# Mutating a nanobody against a nuclear transport factor 2 family protein

The target is a nuclear transport factor 2 family protein from a Deltaproteobacteria bacterium.

Target sequence: MSDTSGALAADREFFKALTDGNGDALNRLLADDFILIDVMRGMEVAKTALVELVGSGQLKFESITPADVHERRYGPTAIVSGRTTMRMRFEQTSVTVQSRYVHIYIEDHGSWRMVSAQGTQIAEG

Starting nanobody, numbered sequentially along the chain: QVQLVESGGGSVQPGGSLRLSCVVSGYSPLLQSMGWFRQVPGKGLEWVSGIDLIDGSTYYADSVKGRFTISQDNAKNTVYLQMNSLKPEDTAMYYCAASSDRRITRPTADYWGKGTQVTVSS

The two are predicted to dock like this:
């Protein structure tokens, strides 16, 4: 059950766009009114801010390893949940973060766009 | 680029007060805590106080509890250390530090200021 079409594929593309620093891919994957609740300090991050931070290379996702990923579907809405281990870098700071996450997707003409994301930092081992 | 600049040090008599400021320039989405350390000549670096930037919790070394208060003013990007009832043993170089860890109690922070001298003498 590692792959299903739709939102799970979009979720893999989202993580790839983050690790590739691909702002254009993020633009296509995210709804215009997308909001992220960030894992580090719980702040709201709009689509344009995330795309700029990632696309400019200011915030680098050196690796993202998802695990225990599953989808729940409610008509045109899909909720993807899982765990990640992420290594992020900004200037001289690097962190490894473990999180539980939820990504919410809406189907639009056969494509799935992310409308909300939230990560909750879980205790470090 | 994130930089930390301390100010507010100086000389006071025992029982006096000083307020240290640490102005943060630049922005990092990865920082989660800030704090103060001090170094007395002939001794190692000593943790003084920390603040969790996520929930605002404050933490103090036993030697300063009840006398020192750490606080932040996000509008000014500044962390303060209010030092009351100062003693000669508080004489030290005080450093502001910022860390990607939730708790800043070890001298392994990601960013450090250059320090400000506090001297408490009769």
């Amino acid at each position: 059950m590692s792959d299903t079409s739709g939102a799970l594929a979009a979720d893999r593309e989202f993580f790839k766009a983050l690790t590739d620093g691909n702002g254009d891919a993020l633009n296509r994957l995210l709804a215009d009114d997308f909001i992220l609740i960030d894992v580090m300090r719980g702040m709201e991050v709009a689509k344009t801010a995330l795309v700029e931070l990632v696309g400019s290379g200011q915030l680098k996702f050196e690796s993202i390893t998802p695990a225990d990923v599953h989808e729940r579907r409610y008509g045109p809405t899909a909720i993807v949940s899982g765990r990640t281990t992420m290594r992020m870098r900004f200037e001289q700071t690097s962190v490894t973060v473990q999180s539980r996450y939820v990504h919410i997707y809406i189907e639009d003409h056969g494509s799935w766009r992310m409308v909300s994301a939230q990560g909750t930092q879980i205790a470090e081992g | 680029q994130v930089q930390l600049v301390e100010s507010g040090g100086g000389s006071v008599q025992p029982g006096g007060s000083l307020r240290l400021s640490c102005v943060v320039s630049g922005y990092s989405p990865l920082l989660q805590s800030m704090g103060w350390f001090r170094q007395v000549p002939g001794k190692g670096l000593e943790w003084v106080s920390g603040i969790d930037l996520i929930d605002g919790s404050t933490y103090y070394a036993d030697s300063v509890k009840g006398r020192f208060t750490i606080s932040q003013d996000n509008a000014k990007n500044t962390v303060y250390l209010q030092m009351n009832s100062l003693k000669p043993e508080d004489t030290a170089m005080y450093y502001c530090a910022a860390s990607s860890d939730r708790r800043i109690t070890r001298p392994t922070a990601d960013y450090w200021g250059k320090g400000t001298q506090v001297t408490v003498s009769s």

All structures and binding effects here are computed predictions; none has been measured.

## CDR1 and CDR3

Q: In the binder, Ser28 makes a backbone hydrogen bond to target Arg41 and rests against Phe90. Leu31 grazes target Arg41 and Thr93, while Asp110 meets target Thr93 and makes a backbone hydrogen bond to Gln92. Would Ser28→Asp, Leu31→Gln and Asp110→Tyr together be worth keeping?

A: No, predicted binding declines, so the starting design stays. No reliable bound structure emerges to show which mutation is responsible.

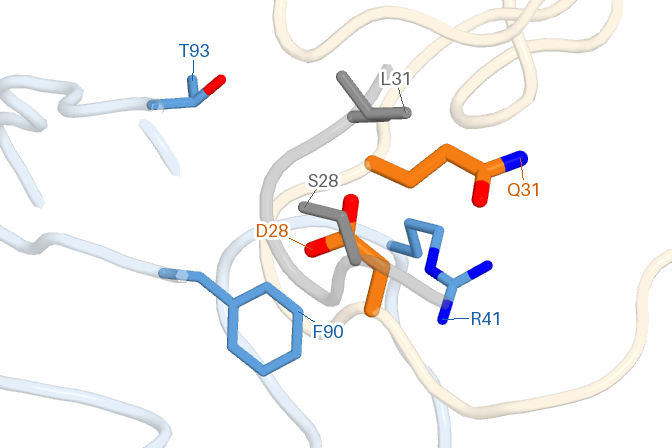
Ser28→Asp and Leu31→Gln near target Arg41, Phe90 and Thr93, with old side chains gray, new ones orange and target residues blue. In every panel, a dashed line is a polar contact in that particular model; some don't hold up in repeat predictions, and the text doesn't count them.

Q: Ser28→Asn alone replaces that same serine beside target Arg41 and Phe90. Is it affinity-enhancing, affinity-reducing or neutral?

A: Affinity-enhancing, by prediction, and it is carried forward. Asn28 stays against target Phe90 and trades the Arg41 bond for one to Thr93, while binder Leu30 gains contact with target Leu59. The longer amide side chain may reach a partner that serine cannot.

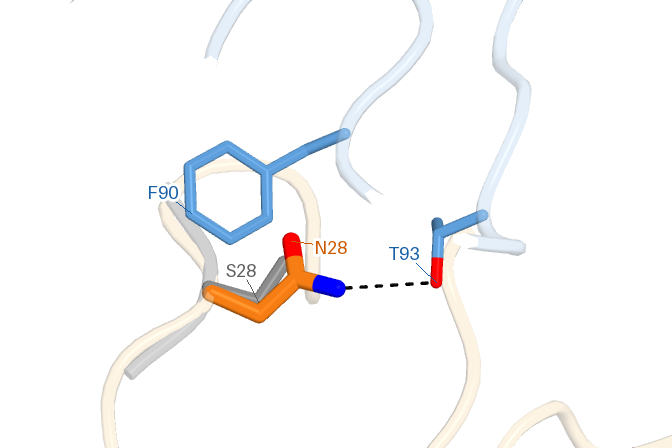
Ser28→Asn beside target Phe90 and Thr93.

Q: Binder Leu30 nestles among target Met40, Leu59, Met88, Arg89, Phe90, Thr93 and Val95, and binder Ser100 hydrogen-bonds to the backbone of target Ser94. True or false: Leu30→Phe with Ser100→Asp weakens binding.

A: True, predicted binding is far weaker, with no dependable pose. The ring may crowd the patch, or aspartate may be a poor partner for the backbone, but the two effects cannot be separated.

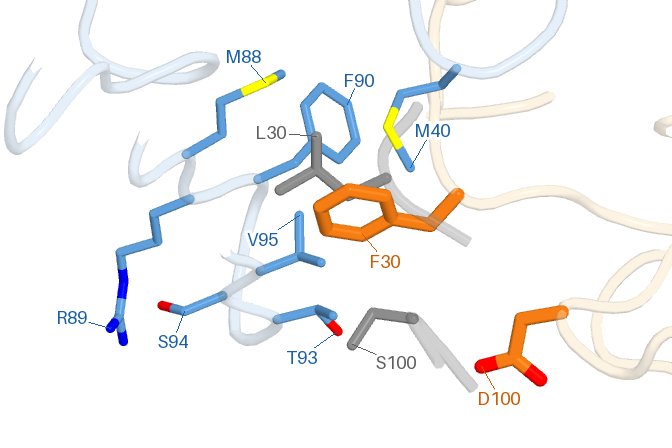
Leu30→Phe and Ser100→Asp with target Met40, Met88, Phe90 and Ser94.

Q: Binder Tyr111 hydrogen-bonds to target Glu91 and lies against Gln92. Does the nanobody bind better with Tyr111→His?

A: No, it is predicted to bind about the same, and tyrosine stays. His111 gives up both contacts and only brushes target Thr93, which suggests that they contribute little.

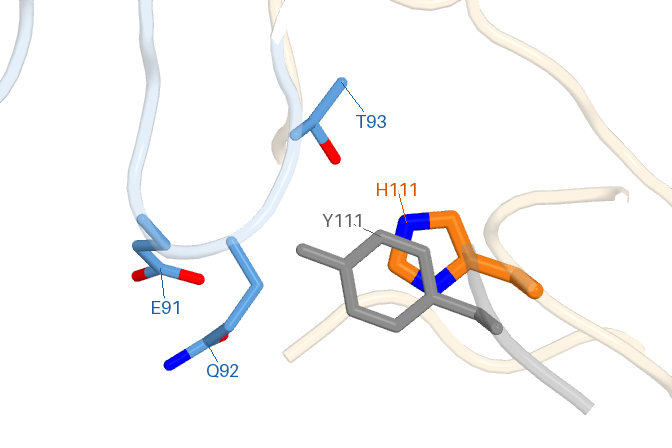
Tyr111→His near target Glu91, Gln92 and Thr93.

Q: Binder Leu31 skims target Arg41 and Thr93, while Gln32 touches target Met40 and hydrogen-bonds to Gln121. Is a design with Leu31→Ile and Gln32→Ile stronger or weaker than the best design so far?

A: Weaker, as modelled. Ile31 keeps the same light contacts and Ile32 still meets target Met40, but a hydrocarbon side chain cannot hydrogen-bond to Gln121. That loss is the likeliest cause.

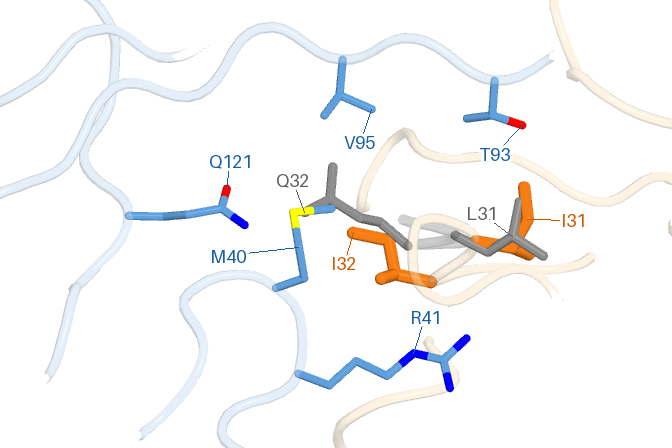
Gln32→Ile and Leu31→Ile with target Met40, Arg41, Thr93 and Gln121.

Q: Binder Tyr27 leans on Leu53 in a target helix, and binder Asp110 on target Thr93. Would Tyr27→Trp with Asp110→Lys be worth adopting?

A: No, computed binding drops sharply and the pose becomes uncertain. Either the larger ring or the reversed charge could be responsible.

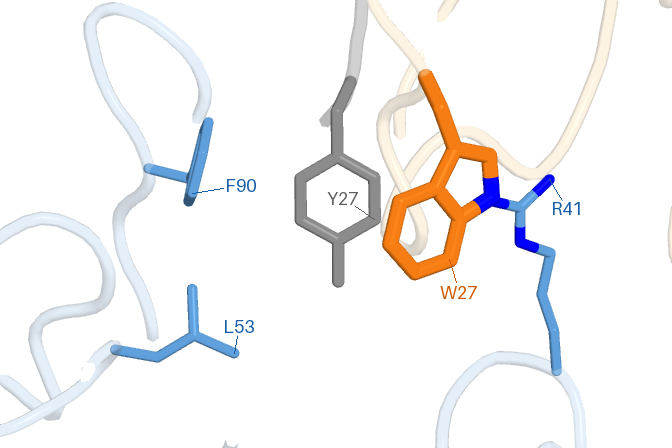
Tyr27→Trp laid onto the earlier design's pose, near target Arg41, Leu53 and Phe90.

## The loops around target Met40, Arg41 and Phe90

Q: Binder Leu30 occupies the target's Met40–Met88–Phe90 patch, Leu31 grazes target Arg41 and Thr93, and Ile54 in CDR2 sits against target Met40 and Arg41. Do Leu30→Phe, Leu31→Ile and Ile54→Leu together enhance affinity, reduce it or leave it unchanged?

A: They reduce predicted affinity. Phe30 keeps leucine's neighbours, but Ile31 only skims target Arg41 and Leu54 only skims target Met40. Binder Asp110 loses target Thr93, and Tyr111 exchanges target Glu91 and Gln92 for a hydrogen bond to Thr93. The altered shapes may shift how the whole nanobody sits.

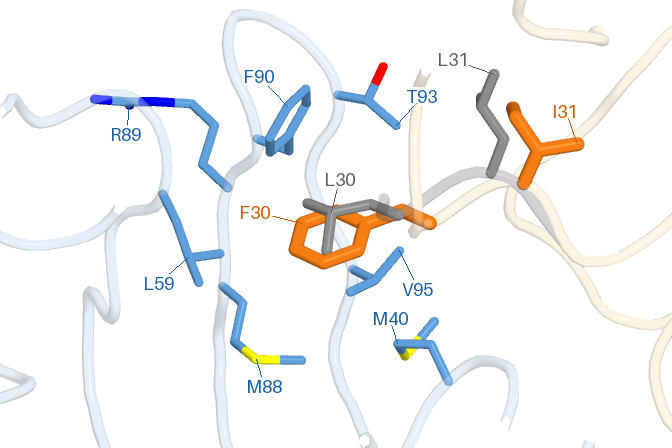
Leu30→Phe and Leu31→Ile among target Met40, Leu59, Met88 and Phe90.

Q: Binder Pro29 rests on target Phe90, Leu31 brushes target Arg41 and Thr93, and Arg102 just reaches target Gln121. True or false: combining Pro29→Leu, Leu31→Ile and Arg102→Asn makes a weaker binder.

A: True, it is expected to be much weaker, and no convincing complex emerges. Proline's rigid ring may help shape CDR1, though this design does not test it alone.

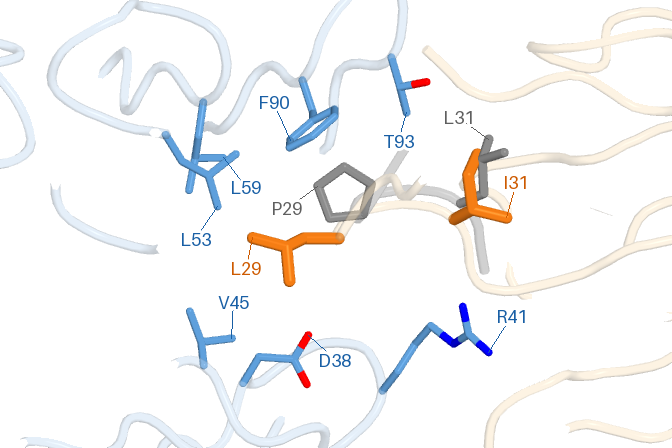
Pro29→Leu and Leu31→Ile near target Arg41, Leu53, Leu59 and Phe90.

Q: Binder Leu31 lightly contacts target Arg41 and Thr93, Ile54 presses on target Met40 and Arg41, and Ser100 bonds to the target's Ser94 backbone. Is binding better with Leu31→Glu, Ile54→Trp and Ser100→His?

A: No, it is predicted to be far worse. Bulky rings at positions 54 and 100 may not fit, but without a trustworthy pose that remains a guess.

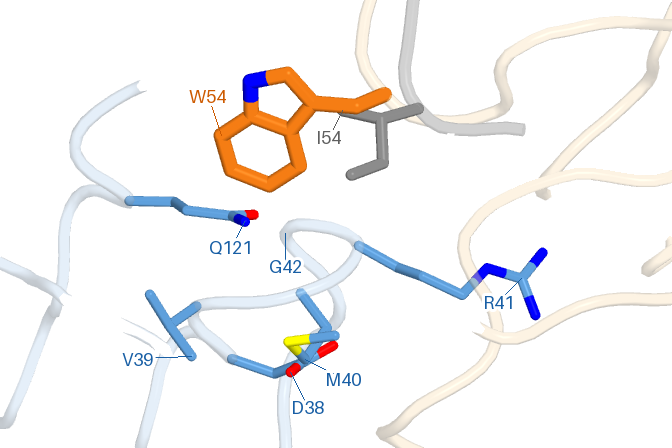
Ile54→Trp beside target Met40, Arg41 and Gln121.

Q: Leu30→Glu changes only the binder leucine surrounded by target Met40, Leu59, Met88 and Phe90. Is this design stronger or weaker than the best design so far?

A: Far weaker in the prediction, with no settled pose. Burying a charged carboxylate among mostly nonpolar side chains strips away its water and offers little in return, which probably explains the drop.

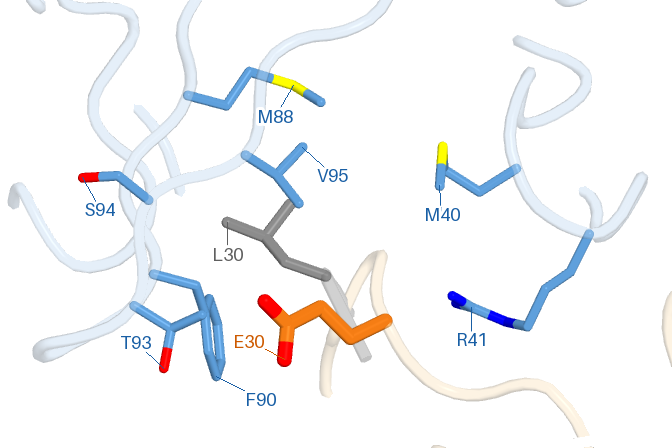
Leu30→Glu among target Met40, Met88, Phe90 and Val95.

Q: Binder Asn28 touches target Phe90 and hydrogen-bonds to Thr93. Would Asn28→Met be worth keeping?

A: No, modelled binding declines, and the new contacts are uncertain. Methionine lacks the amide that bonds to target Thr93, so a polar partner seems more useful here than extra nonpolar surface.

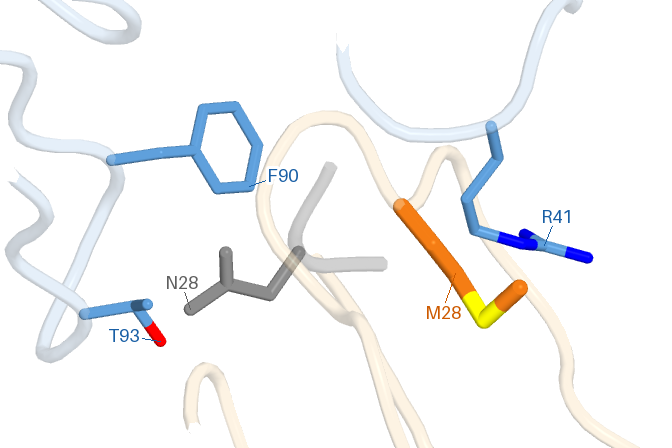
Asn28→Met near target Arg41, Phe90 and Thr93.

Q: Binder Asn28, Pro29 and Leu30 all contact target Phe90, with Asn28 also bonding to target Thr93 and Leu30 filling the nonpolar patch. Is the combination of Asn28→Met, Pro29→Trp and Leu30→Tyr affinity-enhancing, affinity-reducing or neutral?

A: Strongly affinity-reducing, as computed, with no credible pose. Asn28→Met is already unfavorable alone, and two large rings beside it may also crowd the loop.

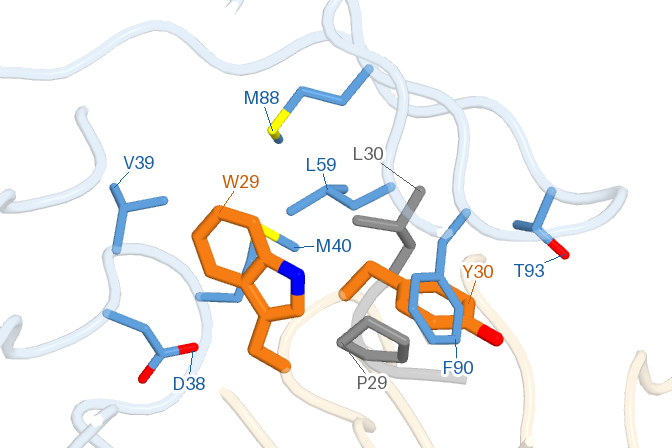
Leu30→Tyr and Pro29→Trp with target Met40, Leu59, Met88 and Phe90.

## CDR2 and CDR3

Q: Binder Ile54 lies against target Met40 and Arg41, while Arg106 in CDR3 has no lasting target contact. True or false: Ile54→Gly with Arg106→Thr weakens binding.

A: False, predicted binding strengthens, and both mutations are kept. Gly54 only grazes target Arg41, Thr106 makes no steady contact, and binder Arg102 now settles against target Gln121. Removing bulk may let the loops seat better, although an indirect effect of Thr106 is also possible.

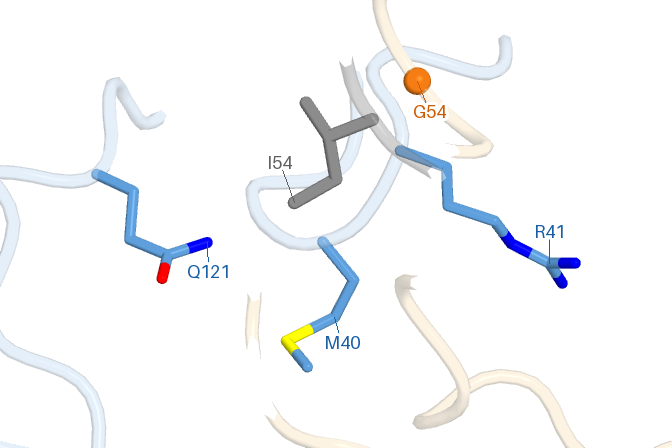
Ile54→Gly near target Met40, Arg41 and Gln121.

## Around target Thr93

Q: In the updated binder, Leu31 makes a backbone hydrogen bond to target Arg41, Ser100 touches target Val95, and Asp101 in CDR3 has no steady partner. Does it bind better with Leu31→Ile, Ser100→Val and Asp101→Glu?

A: Yes, it is predicted to bind better, and all three are carried forward. Ile31 keeps the backbone bond, Val100 covers target Thr93 and Val95, and Glu101 brushes target Val95. Binder Tyr111 gains contact with target Thr93 as Leu30 loses it, and binder Asp110 and Tyr111 both release target Gln92. Valine's nonpolar branches plausibly suit this target strand, but no mutation can be credited alone.

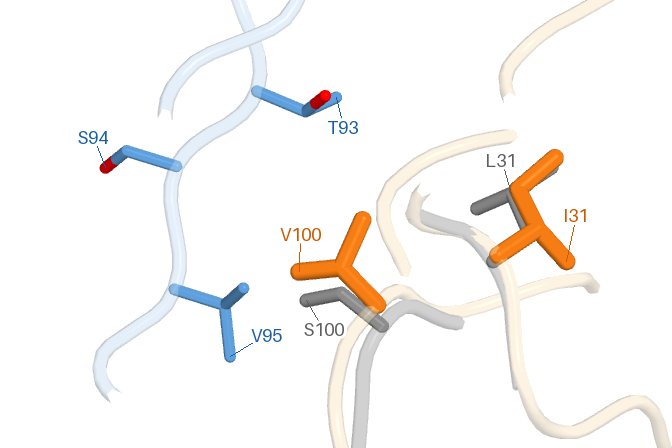
Ser100→Val and Leu31→Ile with target Thr93, Ser94 and Val95.

Q: Binder Tyr27 and Asn28 now both rest on target Phe90, and Asn28 still bonds to target Thr93. Is a design with Tyr27→Phe and Asn28→Ser stronger or weaker than the best design so far?

A: Weaker, by prediction, so neither is kept. Phe27 only skims target Arg41 and Phe90, while Ser28 keeps Phe90 but loses the Thr93 bond. This fits the earlier gain from asparagine, though looser packing at position 27 may contribute.

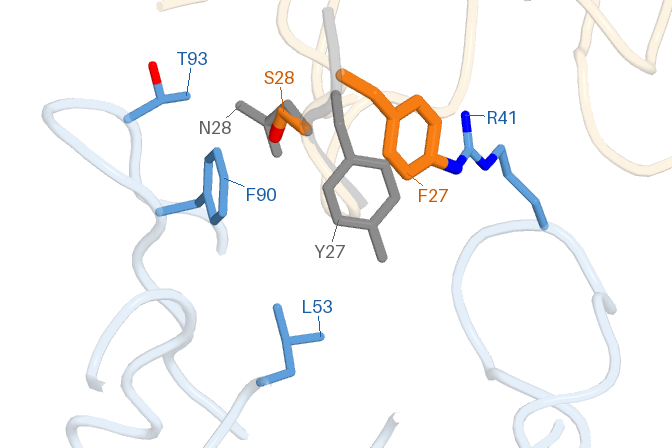
Asn28→Ser and Tyr27→Phe near target Arg41, Leu53, Phe90 and Thr93.

## The whole interface

The best design overall carries Ser28→Asn, Leu31→Ile, Ile54→Gly, Ser100→Val, Asp101→Glu and Arg106→Thr. It is predicted to bind far better than the start, with a confidently modelled interface.

Final sequence: QVQLVESGGGSVQPGGSLRLSCVVSGYNPLIQSMGWFRQVPGKGLEWVSGIDLGDGSTYYADSVKGRFTISQDNAKNTVYLQMNSLKPEDTAMYYCAASVERRITTPTADYWGKGTQVTVSS

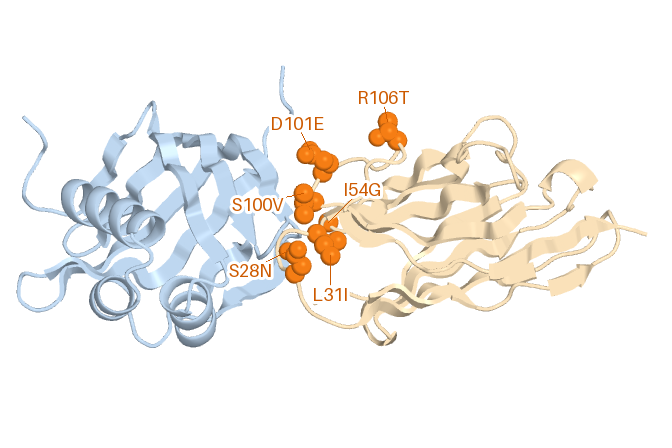
The final complex, with the target pale blue, the binder pale orange and side chains that differ from the start as orange spheres.

The predictions favor an interface carried by CDR1. Binder Leu30 supplies a medium-sized nonpolar side chain for target Met40, Leu59, Met88 and Phe90, while binder Tyr27 and Pro29 add rings against Phe90. Amides suit the flanks, with Asn28 bonding to target Thr93 and Gln32 to target Gln121. Elsewhere in the binder, glycine at 54 and a compact nonpolar valine at 100 are favored, though each arrives with other mutations.

The clearest things to avoid are a negative charge at position 30 and losing the amide at 28. Designs with aromatic side chains at 29, 30 or 54, or without Gln32, also have weaker predicted binding, although that evidence comes only from combined mutations.